Q: The target is a DUF86 domain-containing protein from Cyanophyceae: MNRDKSSLLDIFNAANRVLQFAKGMDKSVLATNEEKQSAILYQIIIIGEATKRLSPEFRSQYPEIPWKDIAGMRDILVHQYDKINATTLWDVVEKDIPELLELLNCLFPDFR

The starting binder is a nanobody, numbered sequentially along its chain: EVQLVESGGGLVQAGGSLRLSCVASGITEELPHNAWYRQPPGNERDWVATILRHRTSYADSVKGRFTVSRDNAKNTLYLQMNSLEPEDTATYYCWDIERNIWGQGTLVTVSS

This is the structural model for those sequences.
């Protein structure tokens, strides 16, 4: 498995783990569950780091994928965590992660 | 059968504006993941913009000048093109990423 394929797999697996960790939760439950917040943040960090490991050549083949936003998901959360409320983390879980998985499944149907 | 039809192309002076439309027919579901591409005369298709459920992204060459949007009630995608330059001359295509369906294109010609 080349480095780009390995990194893409890491993104897939981490995104799916976010969904698994958030299973059955709503915004208010996540806001009070520090253990789950930490587990989910760790997976989002993995997504951002794996995205940064993708080669420029690989990213240029899929310009329609918002690579900067995916990589920045980690940076926004890490940088803003001291000052953010649960709404921001919940929006990532509810909107951004499912959107990422839908897009990746459309473009890489044979990968996993 | 789903079909995409682009319209709104034409001849415009440099500095002018156009709005392109992409109407989806035969739809039983929404079109959440879409992109605009363009093909300059004698060249390959280039990515222009992406619109997802919750975000948009743009090629560097069009940022600040072009805006992509969607009207789900009409199953229509839009590309607002402002401050047009002769280098924007191309046939513009919309793409349904999920279904891998392309429209037939609409020609934009920007005169100097």
């Amino acid at each position: 498995m080349n480095r780009d394929k390995s990194s893409l797999l890491d993104i897939f697996n981490a995104a799916n783990r976010v969904l698994q960790f958030a299973k059955g939760m709503d915004k208010s439950v996540l806001a009070t569950n520090e253990e789950k917040q930490s587990a989910i943040l760790y997976q989002i960090i993995i997504i951002g780091e794996a995205t940064k490991r993708l080669s420029p050549e690989f990213r240029s083949q899929y310009p329609e994928i918002p690579w900067k936003d995916i990589a920045g998901m980690r940076d926004i959360l890490v940088h803003q965590y001291d000052k953010i409320n649960a709404t921001t983390l919940w929006d990532v879980v509810e909107k951004d992660i499912p959107e990422l998985l839908e897009l990746l499944n459309c473009l890489f149907p044979d990968f996993r | 059968e789903v079909q995409l039809v682009e319209s709104g192309g034409g001849l415009v002076q440099a500095g002018g504006s156009l709005r392109l439309s992409c109407v989806a027919s035969g739809i039983t579901e929404e079109l959440p993941h879409n992109a605009w591409y363009r093909q300059p005369p004698g060249n390959e298709r280039d990515w222009v913009a992406t619109i997802l459920r919750h975000r948009t992204s743009y090629a560097d060459s069009v940022k600040g000048r072009f805006t992509v949007s969607r009207d789900n009630a009409k199953n229509t995608l839009y590309l607002q093109m402002n401050s047009l330059e002769p280098e924007d001359t191309a046939t513009y295509y919309c793409w349904d990423i999920e279904r891998n369906i392309w429209g037939q294109g609409t020609l934009v010609t920007v005169s100097s």

Where do they meet?

A: The target presents a loop carrying P63, E64 and P66, beside a largely acidic helical surface with D69, K95, E99, E102, L103, C106 and L107. All structures and outcomes here come from computation, not experiment. Each mutant is compared with the template, the best design so far.

Q: Take H to Y at position 33, R to T at 55 and E to Q at 98. Binder H33 hydrogen-bonds to target E102, R55 forms salt bridges with target D69, D96 and E99, and E98 rests on target C106. Are these mutations likely to reinforce the interaction?

A: Yes, it is predicted to strengthen, and this mutant becomes the template. Y33 and Q98 keep their predecessors' contacts. T55 gives up the salt bridges but hydrogen-bonds to target E99 through both backbone and side chain. Removing E98's charge may also suit this acidic surface, though no mutation can be credited alone.

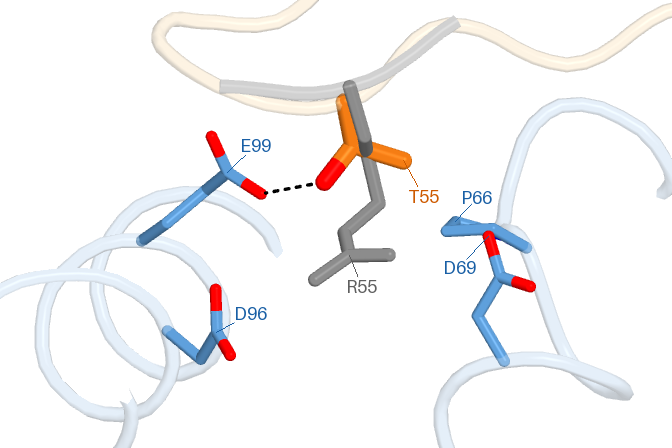
R to T at 55 near target P66, D69, D96 and E99, with the old side chain gray, the new one orange and target residues blue. Each close-up shows one of several predicted models, with close polar atoms joined by dashes; some don't hold up in repeat predictions, and the text doesn't count them.

Q: Next come R to Y at 53, H to K at 54 and T to S at 55. All currently hydrogen-bond to target E99, and R53 also pairs with target E102. Can I order this without worrying about losing binding?

A: No, predicted binding drops steeply. The nanobody sits differently, with Y53 against target P66 and L100, and K54 and S55 bonding to target D96. Losing CDR2's hydrogen bonds to E99 is a plausible cause.

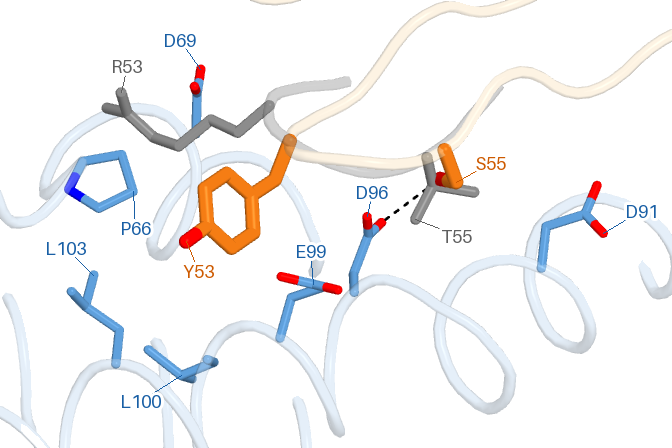
R to Y at 53 and T to S at 55, overlaid near target P66, D96, E99 and L100.

Q: Binder L52 nestles among target P66, E99 and L103. In which direction does L to Y at position 52 push binding?

A: Sharply downward in the predictions, with no reliable placement on the target. Tyrosine is probably too bulky for the space leucine fills.

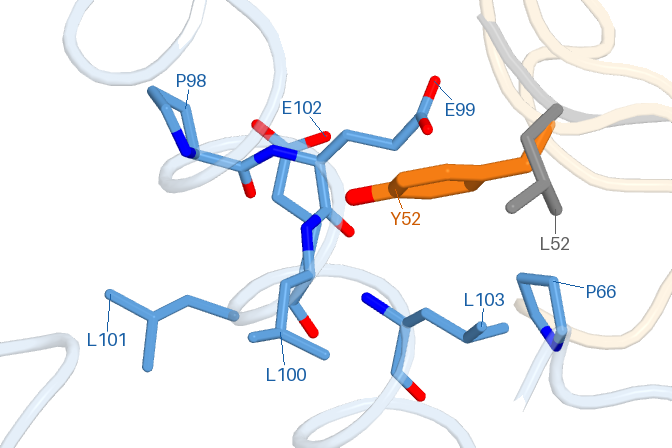
L to Y at 52, overlaid near target P66, E99 and L103.

Q: Binder T56 only grazes target D69. Predict the consequence of T to R at position 56 for target engagement.

A: Probably no real change, so the template stays. R56 finds no lasting partner, suggesting that a positive charge here is poorly placed to use the target's acids.

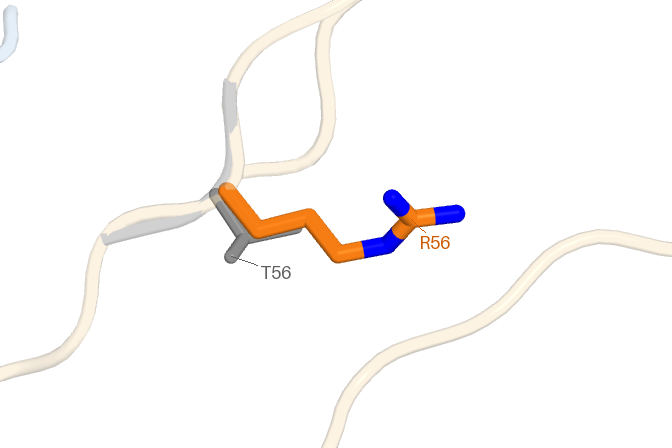
T to R at 56, with no target residue close enough to draw.

Q: Judge Y to W at 33, T to V at 50 and S to N at 57. Y33 bonds to target E102, T50 bonds to the backbone of target E64, and S57 brushes target E64 and P66. Does binding drop?

A: Yes, a large drop is predicted, and no dependable pose emerges. Valine has threonine's shape without its hydroxyl, so the lost backbone bond is a suspect, but the other mutations could contribute.

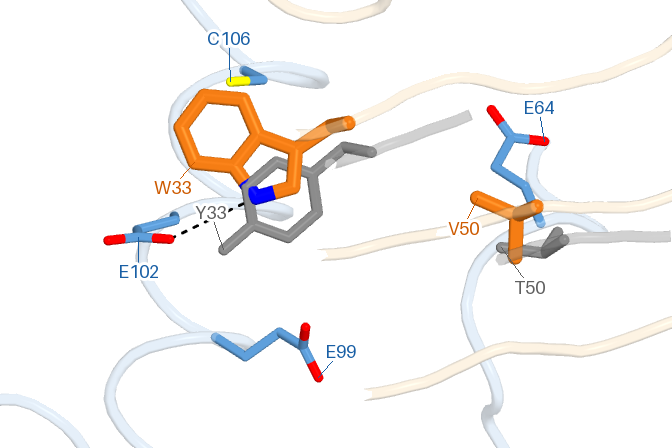
Y to W at 33 and T to V at 50, with target E64, E99, E102 and C106.

Q: Is the interaction likely to be reinforced by T to Y at position 50 alone, where threonine holds target E64?

A: No, it is likely to be badly undermined, and the modelled placement is uncertain. Tyrosine has a hydroxyl, but on a long ring that probably cannot fit so close to the target loop.

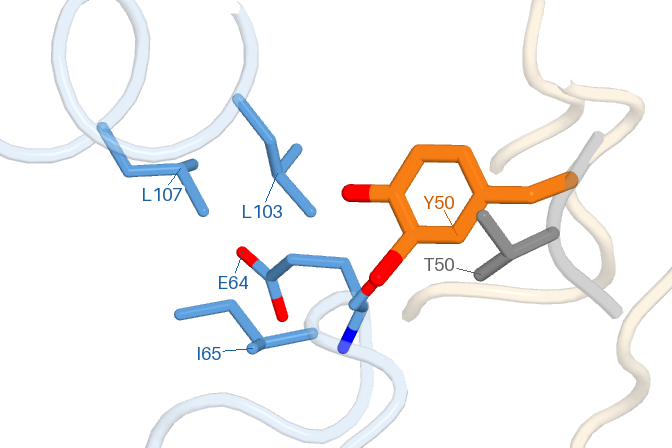
T to Y at 50, with target E64, I65, L103 and L107.

Q: Consider T to R at 50, L to K at 52 and H to Q at 54. The old residues touch target E64, the P66 and L103 patch, and K95 and E99, respectively. Can I order this without risking binding?

A: No, binding is expected to fall a long way, with no convincing pose. Positive charge may look right for an acidic target, but these long side chains probably spoil a close fit. Their separate effects are unresolved.

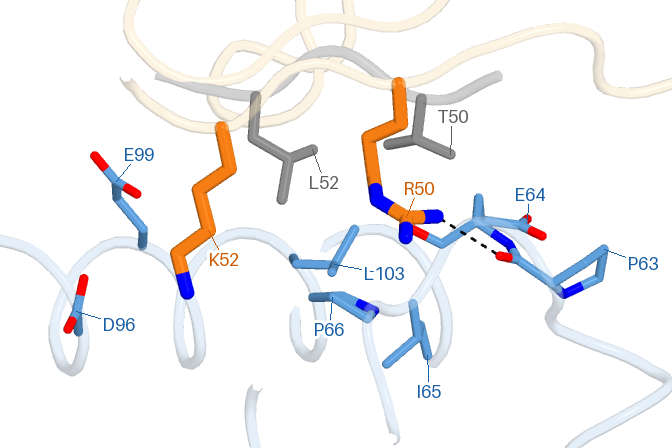
T to R at 50 and L to K at 52, with target E64, P66, E99 and L103.

Q: Now A to R at 35, T to H at 56 and W to N at 95. A35 and T56 skim target E64 and D69, respectively, while W95 lies against target E64 and L107. Which way does binding go?

A: Far downward, by prediction. R35 gains a salt bridge to target E64, but binder Y37 and T50 lose their hydrogen bonds to it, and neither H56 nor N95 holds a contact. The new bridge apparently cannot repay those losses.

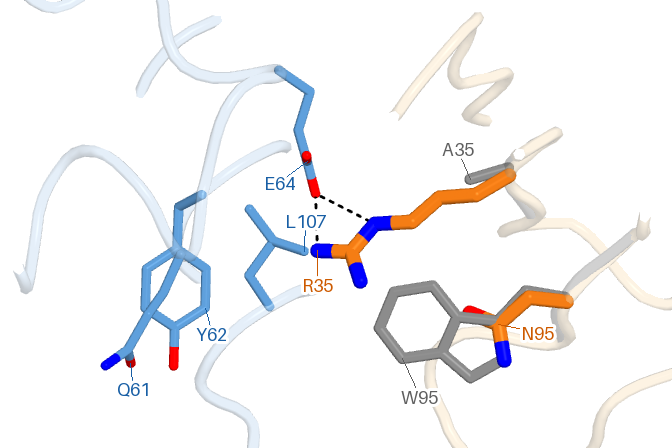
A to R at 35 and W to N at 95, overlaid near target Q61, Y62, E64 and L107.

Q: Binder H54 leans on target K95 and E99, and its backbone bonds to E99. Predict the consequence of H to Q at position 54.

A: Probably much weaker engagement. Q54 makes the same contacts, so they do not explain the loss.

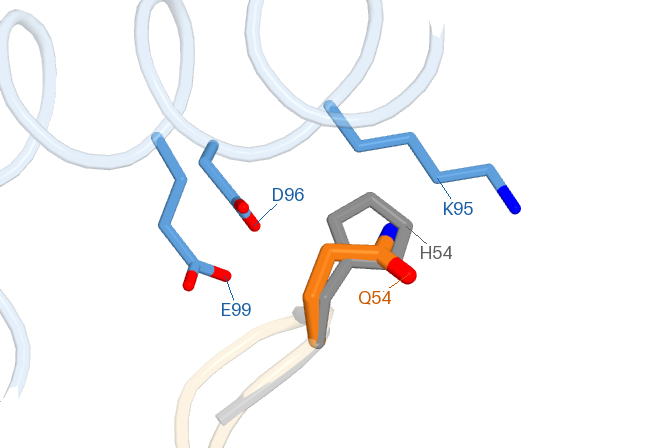
H to Q at 54, with target K95, D96 and E99.

Q: Judge T to H at position 50, again replacing the threonine that bonds to target E64's backbone. Does binding drop?

A: Yes, predicted binding falls heavily, and the pose is unreliable. Histidine can donate a hydrogen bond, but this spot seems to need a side chain that is both small and polar.

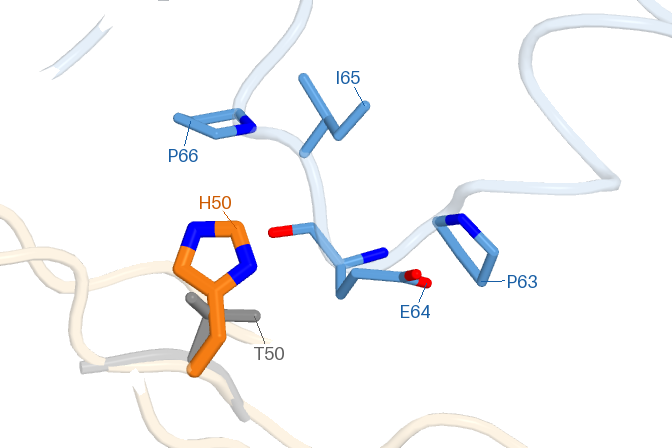
T to H at 50, overlaid near target P63, E64, I65 and P66.

Q: Binder Y33 touches and hydrogen-bonds to target E102. Is Y to I at position 33 likely to reinforce the interaction?

A: No, it is likely left about as is, and the template keeps tyrosine. I33 packs against target E102 and L103, while binder L52 and T55 slip off target P66. The hydrogen bond appears dispensable, perhaps offset by nonpolar contact.

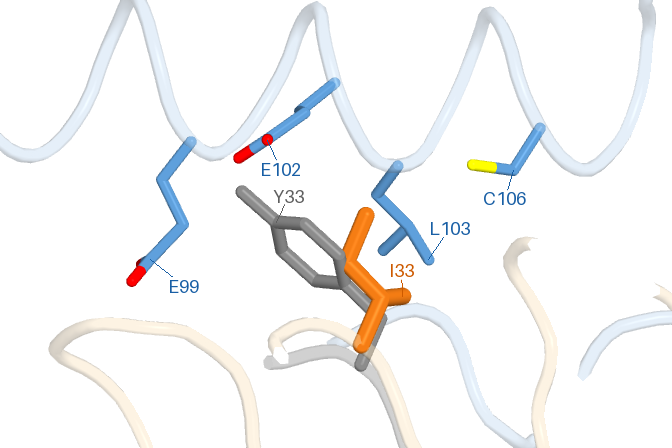
Y to I at 33, with target E99, E102, L103 and C106.

Q: Binder R53 has a salt bridge to target E102 and a backbone bond to target E99. Can I order R to P at position 53 without worrying about losing binding?

A: Yes, predicted binding improves, and this mutant becomes the template. P53 gives up both bonds and simply rests on target E99. Binder Q98 now hydrogen-bonds to E102 in place of Y33, which spreads onto target E99 and L103. Proline may stiffen CDR2 while letting its neighbors settle better.

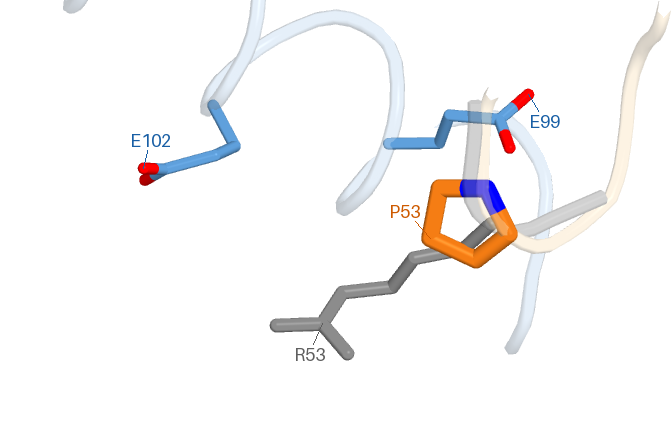
R to P at 53, with target E99 and E102.

Q: With binder P53 resting on target E99, in which direction does P to K at position 53 push binding?

A: Downward, in the predictions. Lysine restores arginine's bonds, but Y33's added packing and Q98's bond to target E102 disappear. That arrangement seems worth more than the salt bridge.

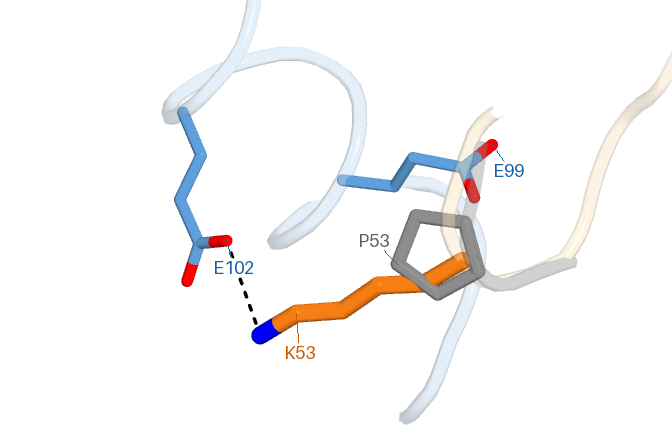
P to K at 53, with target E99 and E102.

Q: Take Y to K at 33, P to E at 53 and T to F at 55. Y33 covers target E99, E102 and L103, P53 touches E99, and T55 bonds to it. What is the predicted consequence?

A: Probably far weaker engagement. The binder shifts, F55 reaches target M73, K33 has no stable contact, and E53 lands near the like-charged target D91. Repulsion and lost packing on target L103 may both contribute.

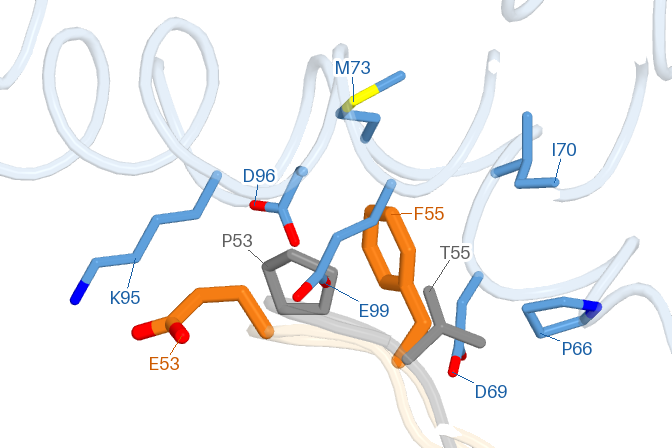
T to F at 55 and P to E at 53, overlaid near target P66, M73, D96 and E99.

Q: Judge P to H at position 53, where proline sits against target E99. Does binding drop?

A: Yes, the predicted drop is large. H53 makes a backbone bond to target E99, but binder T55 loses its own, and target E102 trades Q98 for Y33 as its hydrogen-bond partner. Again, proline's value seems to lie in how its neighbors sit.

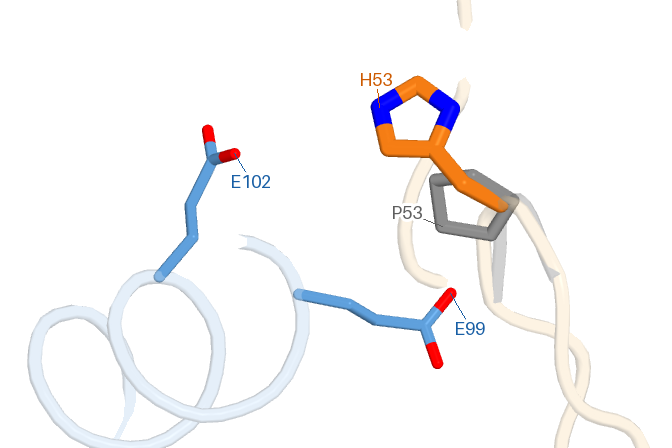
P to H at 53, with target E99 and E102.

Q: Consider L to V at 52, P to Y at 53 and Q to Y at 98. L52 touches target P66, E99 and L103, P53 touches E99, and Q98 contacts target E102 and C106. Is the interaction likely reinforced?

A: No, it is likely to be severely undermined, with no trustworthy pose. Valine may underfill leucine's space and the tyrosines may crowd the site, but the effects cannot be separated.

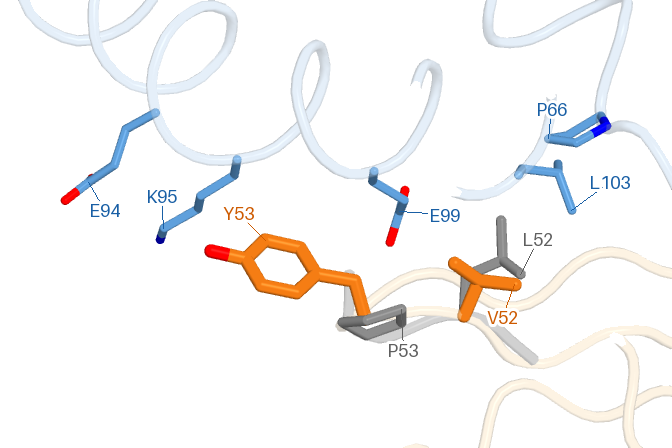
L to V at 52 and P to Y at 53, overlaid near target P66, K95, E99 and L103.

Q: Which design comes out best?

A: The one carrying Y33, P53, T55 and Q98, which is predicted to bind far better than the start, with a confidently modelled interface: EVQLVESGGGLVQAGGSLRLSCVASGITEELPYNAWYRQPPGNERDWVATILPHTTSYADSVKGRFTVSRDNAKNTLYLQMNSLEPEDTATYYCWDIQRNIWGQGTLVTVSS

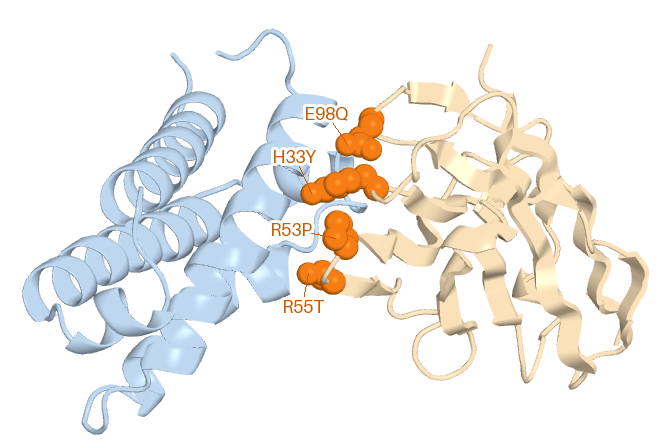
The final complex, with the target pale blue, the binder pale orange and side chains that differ from the start as orange spheres.

Q: What does this target want from a binder?

A: The predictions favor close fit and well-placed hydrogen bonds over added charge. Around target E64, they favor a small hydroxyl-bearing T50, alongside the binder's aromatic Y37, W47 and W95. The target's nonpolar P66, L103 and L107 are covered by binder L52 and I97, with tyrosine or isoleucine at 33. Along target E99, the preferred CDR2 has a rigid P53, histidine at 54 and a short, polar T55, while neutral Q98 bonds to target E102.

They disfavor larger side chains at 50 and 52, glutamine at 54, and replacing P53, even to gain a salt bridge. Although the surface is acidic, no mutant that adds an arginine or lysine is predicted to bind better than its template.